Substitutions in a minibinder against a PIN domain-containing protein

The target is a PIN domain-containing protein from Planctomycetia.

Target sequence: MNWSLIDPGVIRTWIICETGSRWLAAVRRFGPEMFPTDLIPKVASARQDEILATLNLSEPSIVLREVRRDSLAAHCDSLARSTASDPQTLQIIACHQLTLREQWCLTPFPVAAMIQHPEELPRLTHMIHLHFARWTQSID

Starting binder: MEEEEIDKIVKKYSKEVKEVAKEYKKKGSYAALIKLLMKLPDKELFVILDILKKEGPEEFIEKLESKL

This is the structural model for those sequences.
């Protein structure tokens, strides 16, 4: 009897762009619970200039960006370029000690969520489910 | 009202507005726009954020440049 194979599910990428590893660790901890049961999160780190090269633009994905005051403008540039070329990527902002004013400057860019603490990640579960459902259902 | 606020911003921040247009034309970058937004008083900032949401940053930068 050979019971070695279980349906593995479909792999979907979650990229983390941050200083250090705080958000990577949190996404690895909470990510499996946050994905639809038929999807498997593949979590990877990237520098900001590597995000597009790391993504598979033919499939939906998630990018979490830790934004600090000194990186705010660079992330806005990257978000603007990503929005124009990559509508299948869910953009999440992890605010690092940003004032409300600094957070407001991100609002012209279509980010799905801005969170402050890793413990907020589970709150995004429904949004993540909707994101993947939208793009998988568009296949005829 | 929005046109008056834009005129005030261009007049008061003409150096920054020139940099916004220059950086966008040269690099396609919004970094100078973000720096300008960070300098604005709250009243002007909210007006500009509302315009940016309606028109997008490309049209807004063209509008700023046209008023230099």
């Amino acid at each position: 009897m050979n019971w070695s194979l279980i349906d593995p599910g479909v792999i979907r990428t979650w990229i983390i762009c941050e200083t250090g590893s705080r958000w990577l660790a949190a996404v690895r901890r909470f990510g499996p619970e946050m994905f639809p049961t038929d999807l498997i999160p593949k979590v990877a780190s990237a520098r900001q200039d590597e995000i597009l090269a790391t993504l598979n633009l033919s499939e939906p994905s998630i990018v979490l960006r830790e934004v600090r005051r000194d990186s705010l403008a660079a992330h806005c540039d990257s978000l603007a370029r990503s929005t124009a070329s990559d509508p299948q990527t869910l953009q999440i902002i992890a605010c690092h000690q940003l004032t409300l004013r600094e957070q407001w400057c991100l609002t012209p860019f279509p980010v799905a969520a801005m969170i402050q603490h890793p413990e907020e990640l589970p709150r995004l579960t429904h949004m993540i489910h909707l994101h993947f459902a939208r793009w998988t259902q568009s296949i005829d | 009202m929005e046109e008056e606020e834009i005129d005030k911003i261009v007049k008061k921040y003409s150096k920054e507005v020139k940099e916004v247009a220059k950086e966008y034309k040269k690099k396609g970058s919004y970094a100078a726009l973000i720096k300008l937004l960070m300098k604005l008083p709250d009243k002007e900032l909210f007006v500009i954020l509302d315009i940016l949401k309606k028109e997008g940053p490309e049209e807004f930068i063209e509008k700023l440049e046209s008023k230099l």

All structures and binding outcomes here are computed predictions, and none has been measured.

1. The first mutant of the binder is p.Ile34Asp/p.Lys39Ile/p.Leu45His/p.Lys53Arg. In helix 3, Ile34 sits against the target's Leu72, Ala73, Cys76 and Phe109, while Lys39 grazes target Arg101. In helix 4, Leu45 rests on that arginine and Lys53 brushes target Thr107. Predicted affinity declines from the starting design, which remains the current lead. No reliable binding pose emerges. Burying an aspartate in a nonpolar patch is a plausible cause, though the substitutions cannot be separated.

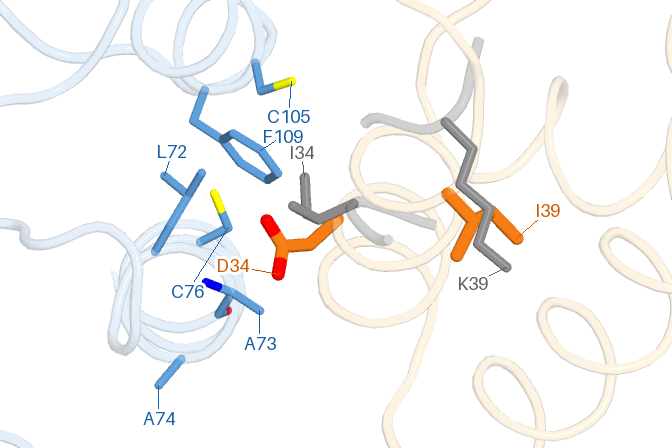
Substitutions p.Ile34Asp/p.Lys39Ile laid onto the earlier pose, with old side chains gray, new ones orange, and target residues, including Leu72, Cys76 and Phe109, blue. Each close-up shows one of several predicted models, with close polar atoms joined by dashes; only those that persist from model to model count as bonds in the text.

2. Next is p.Ala31Leu/p.Leu37Ala/p.Met38Phe/p.Lys53Leu. In helix 3, Leu37 makes a backbone hydrogen bond to target Arg101, and Met38 lies against target Glu102 and Cys105. Binder Ala31 and Lys53 make only glancing contacts. The model expects binding to fall. It cannot place this mutant with confidence; perhaps redistributing bulk along helix 3 spoils the fit.

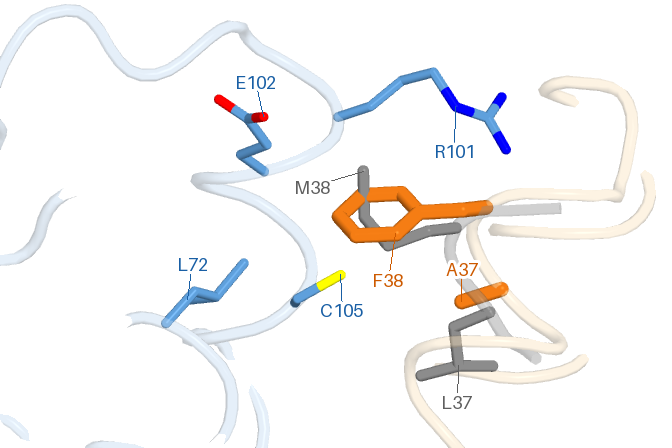
Substitutions p.Leu37Ala/p.Met38Phe beside target Leu72, Arg101, Glu102 and Cys105.

3. Mutant p.Ile34Met/p.Leu37Val/p.Leu49Arg/p.Leu52Met alters the helix 3 contacts around target Cys76 and Arg101. In helix 4 it replaces Leu49, which covers target Trp104 and Pro108, and Leu52, which meets the same proline. With these substitutions, the predicted complex is weaker. Its geometry is uncertain, but a charged arginine seems a poor partner for those two rings.

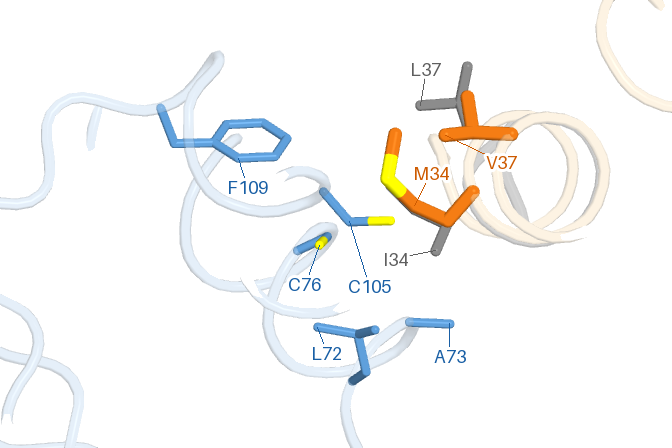
Substitutions p.Ile34Met/p.Leu37Val near target Leu72, Ala73, Cys76, Cys105 and Phe109.

4. On its own, p.Met38Thr shortens the side chain that reaches target Glu102 and Cys105. This mutant is predicted to bind about as strongly as the current lead and is not kept. Thr38 only skims target Arg101 and Cys105. Elsewhere, binder Tyr30 settles against target Asp77, Ile34 trades target Phe109 for Cys105, and Leu45 loses its packing on target Arg101. The methionine's packing appears dispensable, or is compensated by these shifts.

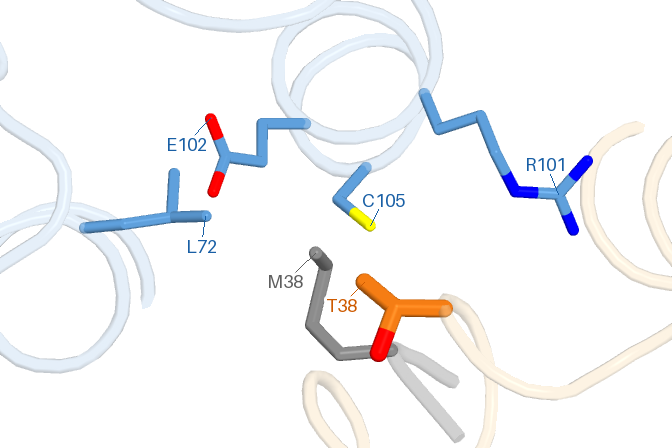
Substitution p.Met38Thr with target Leu72, Arg101, Glu102 and Cys105.

5. In p.Tyr30Ile/p.Ala31Gly/p.Leu45Phe/p.Leu49Phe, the two leucines facing target Arg101, Trp104 and Pro108 change along with peripheral Ala31 and loop residue Tyr30. That tyrosine touches target Ala80 and Phe109 and has a backbone hydrogen bond to target Asp77. The mutant is modelled on par with the current lead, which stays. Ile30 keeps the bond and adds packing on target Cys76 and Asp77, and both phenylalanines reach target Trp104 and Cys105. Binder Ile34, Met38 and Leu52 each lose some packing, so gains and losses may cancel.

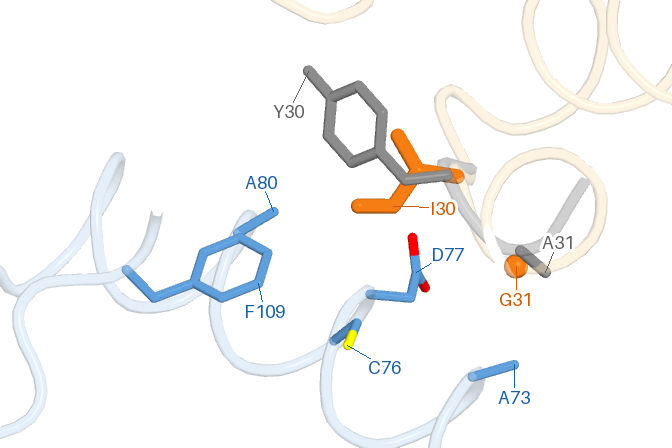
Substitutions p.Tyr30Ile/p.Ala31Gly beside target Ala73, Cys76, Asp77, Ala80 and Phe109.

6. Substitution p.Leu49Ser puts a small polar residue where leucine covers target Trp104 and Pro108. With the binder modified this way, its predicted affinity falls. No dependable pose remains, suggesting that nonpolar bulk over these rings helps seat helix 4.

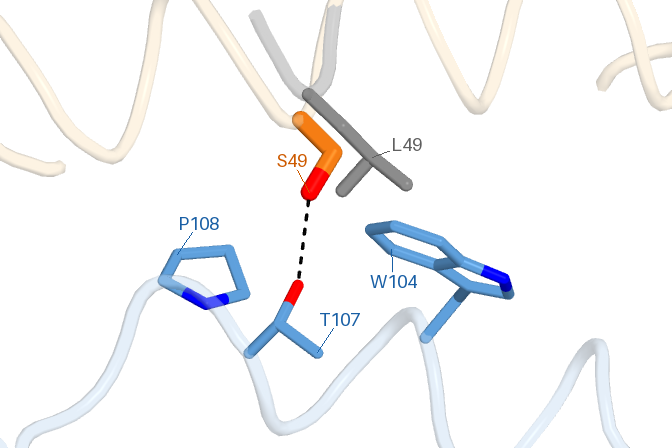
Substitution p.Leu49Ser facing target Trp104, Thr107 and Pro108.

7. Mutant p.Ser14Glu/p.Val20Ala/p.Pro41Glu/p.Val47Leu changes two helix 2 residues, a loop proline and a helix 4 valine. Only Pro41 reaches the target, lightly, at Arg101. Computed affinity shows no real departure from the current lead, and nothing is carried forward. None of the new residues holds a steady target contact, which probably explains the tolerance.

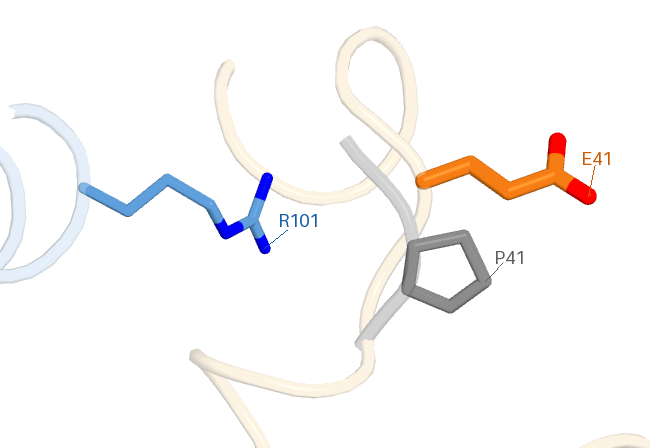
Substitution p.Pro41Glu shown with target Arg101.

8. Substitution p.Leu52Ile moves the branch point of a helix 4 side chain resting on target Pro108. The model expects binding to rise, and this mutant becomes the current lead. Ile52 rests on the same proline, so the contacts alone do not explain the gain.

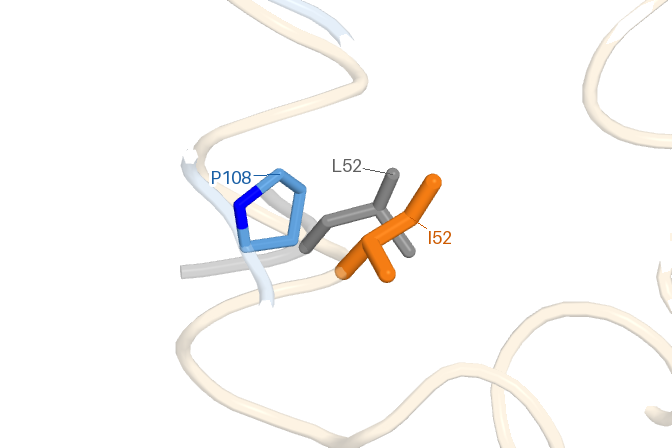
Substitution p.Leu52Ile beside target Pro108.

9. With Ile52 in place, p.Tyr30Ala removes the ring that now lies on target Asp77 and Ala80. When it is introduced, the modelled complex is weaker. The binder has no well-defined placement. Alanine could still form the backbone hydrogen bond to target Asp77, so lost side-chain packing is the likelier cause.

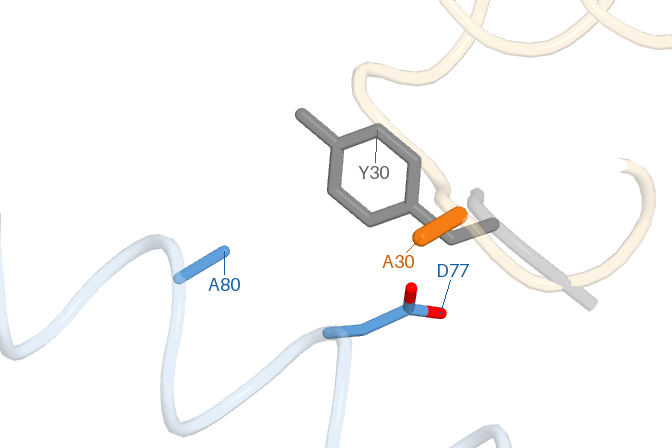
Substitution p.Tyr30Ala with target Asp77 and Ala80.

10. Mutant p.Leu40Tyr/p.Asp42Gln/p.Leu49Trp/p.Lys53Phe involves two partners of target Arg101: loop residue Leu40, through a backbone hydrogen bond, and Asp42 in helix 4, through a salt bridge. Binder Leu49 and Lys53 both lean on target Pro108. The mutant is predicted to perform far worse than the current lead. No convincing pose is found. Glutamine cannot keep the charge pair, and the large aromatics may crowd the interface.

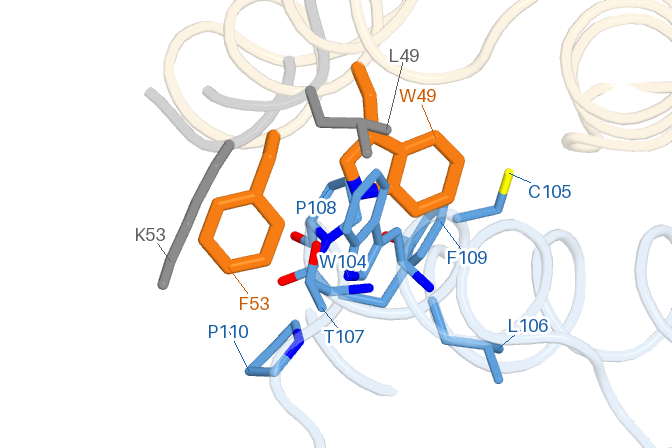
Substitutions p.Leu49Trp/p.Lys53Phe laid onto the earlier pose, with target residues Trp104 through Pro110.

11. In p.Leu37Gln/p.Leu40Ile/p.Asp42Asn/p.Leu49Ala, the first three positions bond to target Arg101, and the last covers target Trp104 and Pro108. This mutant is expected to bind much less strongly. Its placement is unresolved. Asparagine lacks the charge for a salt bridge and alanine offers little cover, so two anchoring points may be weakened together.

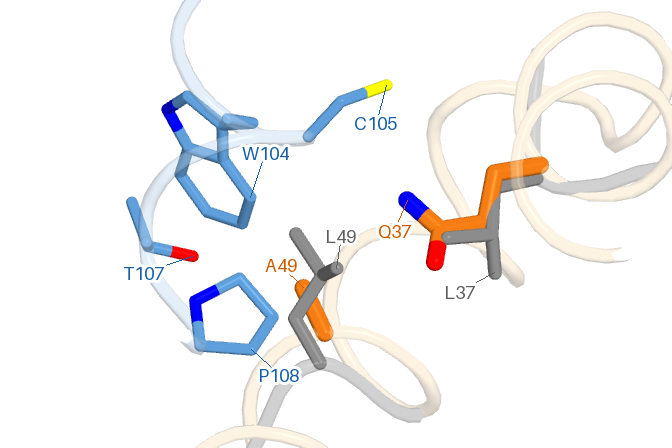
Substitutions p.Leu37Gln/p.Leu49Ala near target Trp104, Cys105, Thr107 and Pro108.

12. Substitution p.Lys53Ala trims the helix 4 lysine lying against target Pro108. With this change, the binder's computed affinity falls. Ala53 still meets the proline, so the contacts offer no clear explanation, although lysine's long aliphatic stem may cover it more fully.

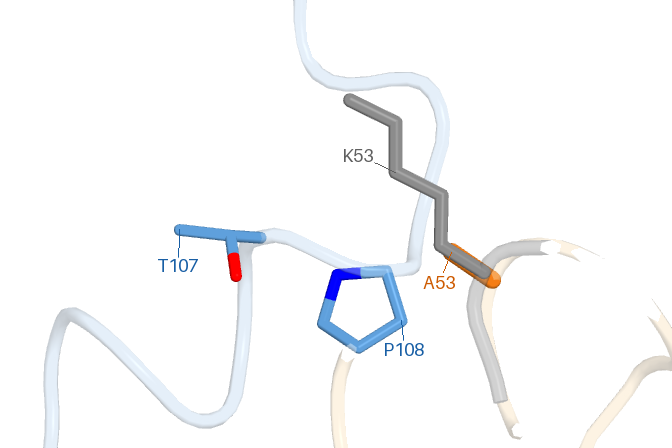
Substitution p.Lys53Ala beside target Thr107 and Pro108.

13. Mutant p.Ser29Gly/p.Tyr30Arg/p.Met38Trp/p.Lys53Tyr replaces both loop residues that hydrogen-bond to target Asp77, along with Met38 at target Arg101 and Glu102, and Lys53 at target Pro108. Predicted affinity declines steeply from the current lead. There is no trustworthy pose to inspect. Glycine removes the serine hydroxyl and may loosen the loop, while tryptophan may be too large, but neither is tested alone.

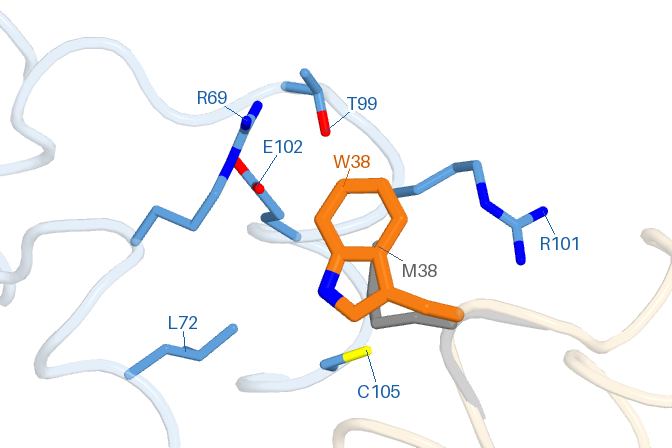
Substitution p.Met38Trp laid onto the earlier pose, among target residues including Leu72, Arg101, Glu102 and Cys105.

14. Mutant p.Tyr30Ala/p.Ile34Phe/p.Leu49Ala/p.Ile52Leu changes one pair of side chains on the target's Leu72 to Ala80 stretch and another around its Pro108. The model expects binding to fall sharply. It finds no settled pose. Alanine 30 and leucine 52 are each already disfavored in single comparisons, and shrinking position 49 echoes mutant 6, so the penalties probably accumulate.

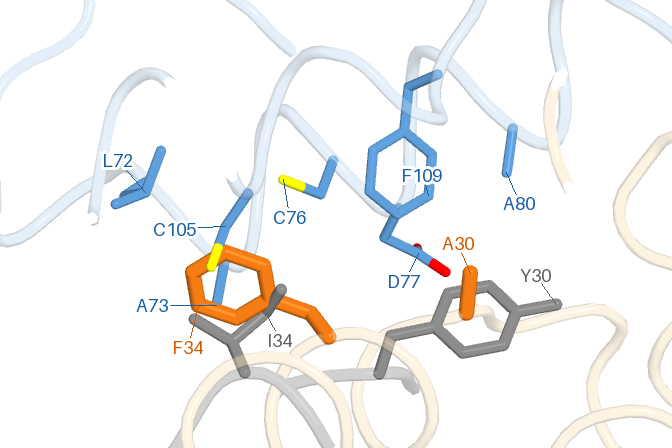
Substitutions p.Tyr30Ala/p.Ile34Phe with target residues including Leu72, Cys76, Asp77 and Ala80.

15. Substitution p.Ser29Asp replaces the loop serine that hydrogen-bonds to target Asp77. Once it is introduced, the predicted complex is weaker. The bond is gone, and Asp29 only grazes target Asp77 and Arg81. The likely reason is that a hydrogen-bond donor has become a carboxylate facing another carboxylate.

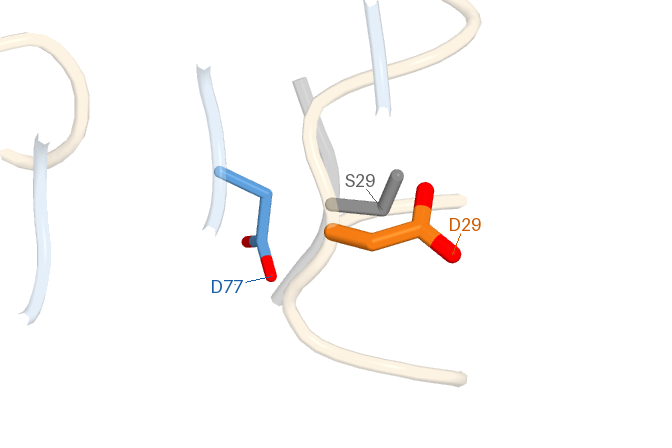
Substitution p.Ser29Asp opposite target Asp77.

16. Substitution p.Leu45Phe enlarges a helix 4 residue that, in the current lead, just brushes target Arg101 and Trp104. The mutant is predicted to bind far more strongly and becomes the current lead. Phe45 packs against target Arg101, Trp104 and Cys105, while binder Met38 exchanges its backbone bond to that arginine for packing. The ring plausibly fills space that leucine leaves open. In mutant 5, the accompanying substitutions or the different background may mask this benefit.

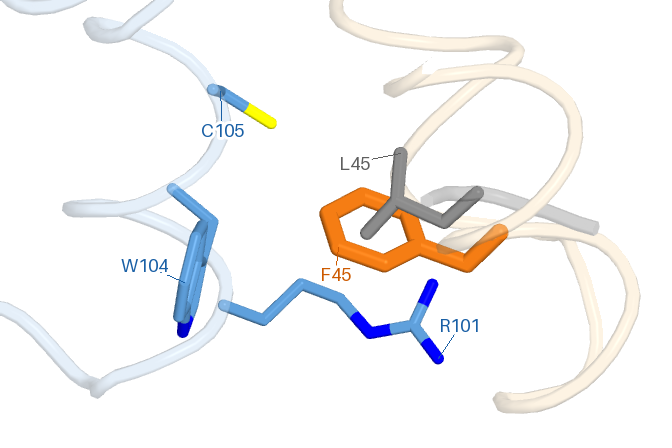
Substitution p.Leu45Phe with target Arg101, Trp104 and Cys105.

17. Built on Phe45 and Ile52, p.Tyr30Phe/p.Ile34Leu/p.Leu37Met/p.Leu40Met is chemically conservative throughout. Beforehand, Tyr30 touches target Ala80 and Phe109, Ile34 touches target Leu72 and Cys76, and both leucines make backbone bonds to target Arg101. The mutant is predicted to outperform the current lead and replaces it. Phe30 adds packing on target Cys76 and Asp77, and Leu34 on target Ala73 and Cys105, though position 37 gives up that cysteine. The backbone bonds persist, and binder Met38 regains its own. Broader nonpolar packing may explain the gain, but no single substitution can be credited.

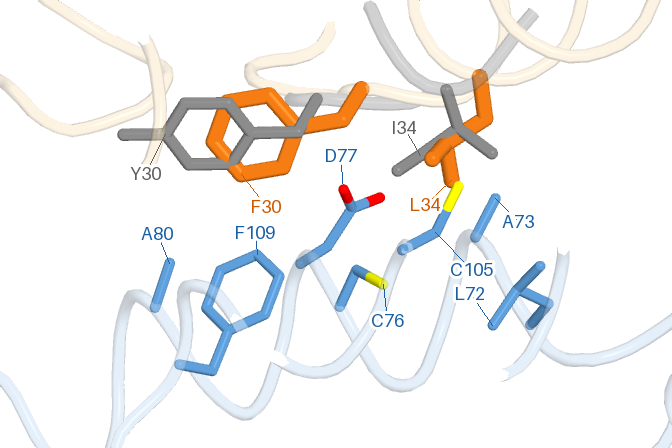
Substitutions p.Tyr30Phe/p.Ile34Leu with target residues including Ala73, Cys76, Asp77 and Cys105.

18. Substitution p.Glu16Asp shortens an acidic helix 2 residue with no lasting target contact. With the binder so modified, predicted affinity holds steady, and the current lead stays. Asp16 does not engage the target either, presumably why the change matters little.

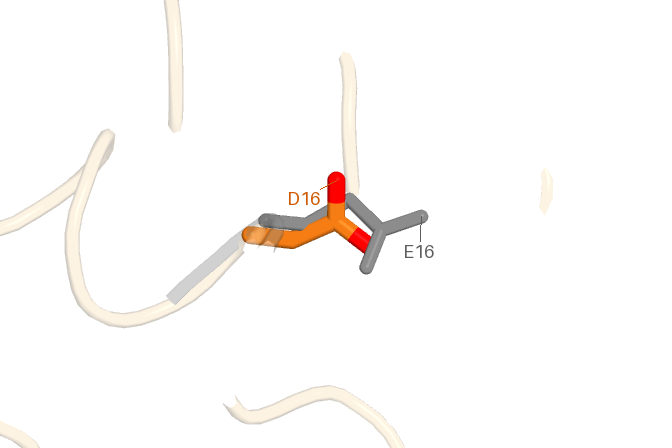
Substitution p.Glu16Asp, with no target residue near enough to draw.

19. Substitution p.Pro41Glu, now alone, replaces the loop proline at the edge of target Arg101. Computed affinity is essentially unchanged, and the substitution is not kept. Glu41 merely skims the arginine and forms no salt bridge, suggesting that a nearby opposite charge is not enough without suitable geometry.

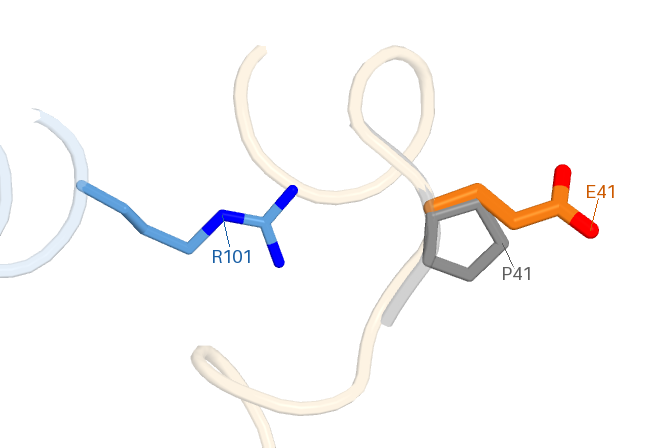
Substitution p.Pro41Glu beside target Arg101.

The best design overall is mutant 17, which carries p.Tyr30Phe/p.Ile34Leu/p.Leu37Met/p.Leu40Met/p.Leu45Phe/p.Leu52Ile relative to the start. It is predicted to bind far better than the starting binder, with a confidently modelled interface.

Final binder: MEEEEIDKIVKKYSKEVKEVAKEYKKKGSFAALLKLMMKMPDKEFFVILDIIKKEGPEEFIEKLESKL

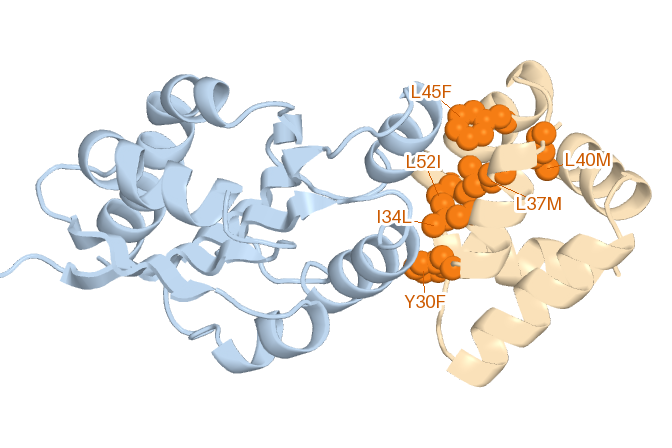
The final complex, with the target pale blue, the binder pale orange, and side chains that differ from the start as orange spheres.

The predictions favor a binder that lays nonpolar side chains across two target helices and the adjoining loop. On one side, a substantial hydrophobic residue at binder position 30 and an aliphatic one at 34 cover the target surface around Leu72, Cys76, Ala80 and Phe109. On the other, Phe45 against target Arg101, Trp104 and Cys105 gives the largest predicted gain from a single substitution. Binder Phe46, Leu49, Ile52 and Lys53 extend that cover over target Trp104 and Pro108, with isoleucine preferred to leucine at 52 and lysine to alanine at 53.

The favored designs also keep two polar anchors. Target Asp77 takes hydrogen bonds from binder Ser29 and the backbone at 30. Target Arg101 takes backbone bonds from binder positions 37, 38 and 40, where side chains have some latitude, and a salt bridge from Asp42, whose contribution is never isolated. The predictions argue against an acid at 29, alanine at 30 and a small polar residue at 49. Less certainly, since the evidence comes from combined substitutions, they also disfavor putting charge at 30, 34 or 49, or removing it from 42.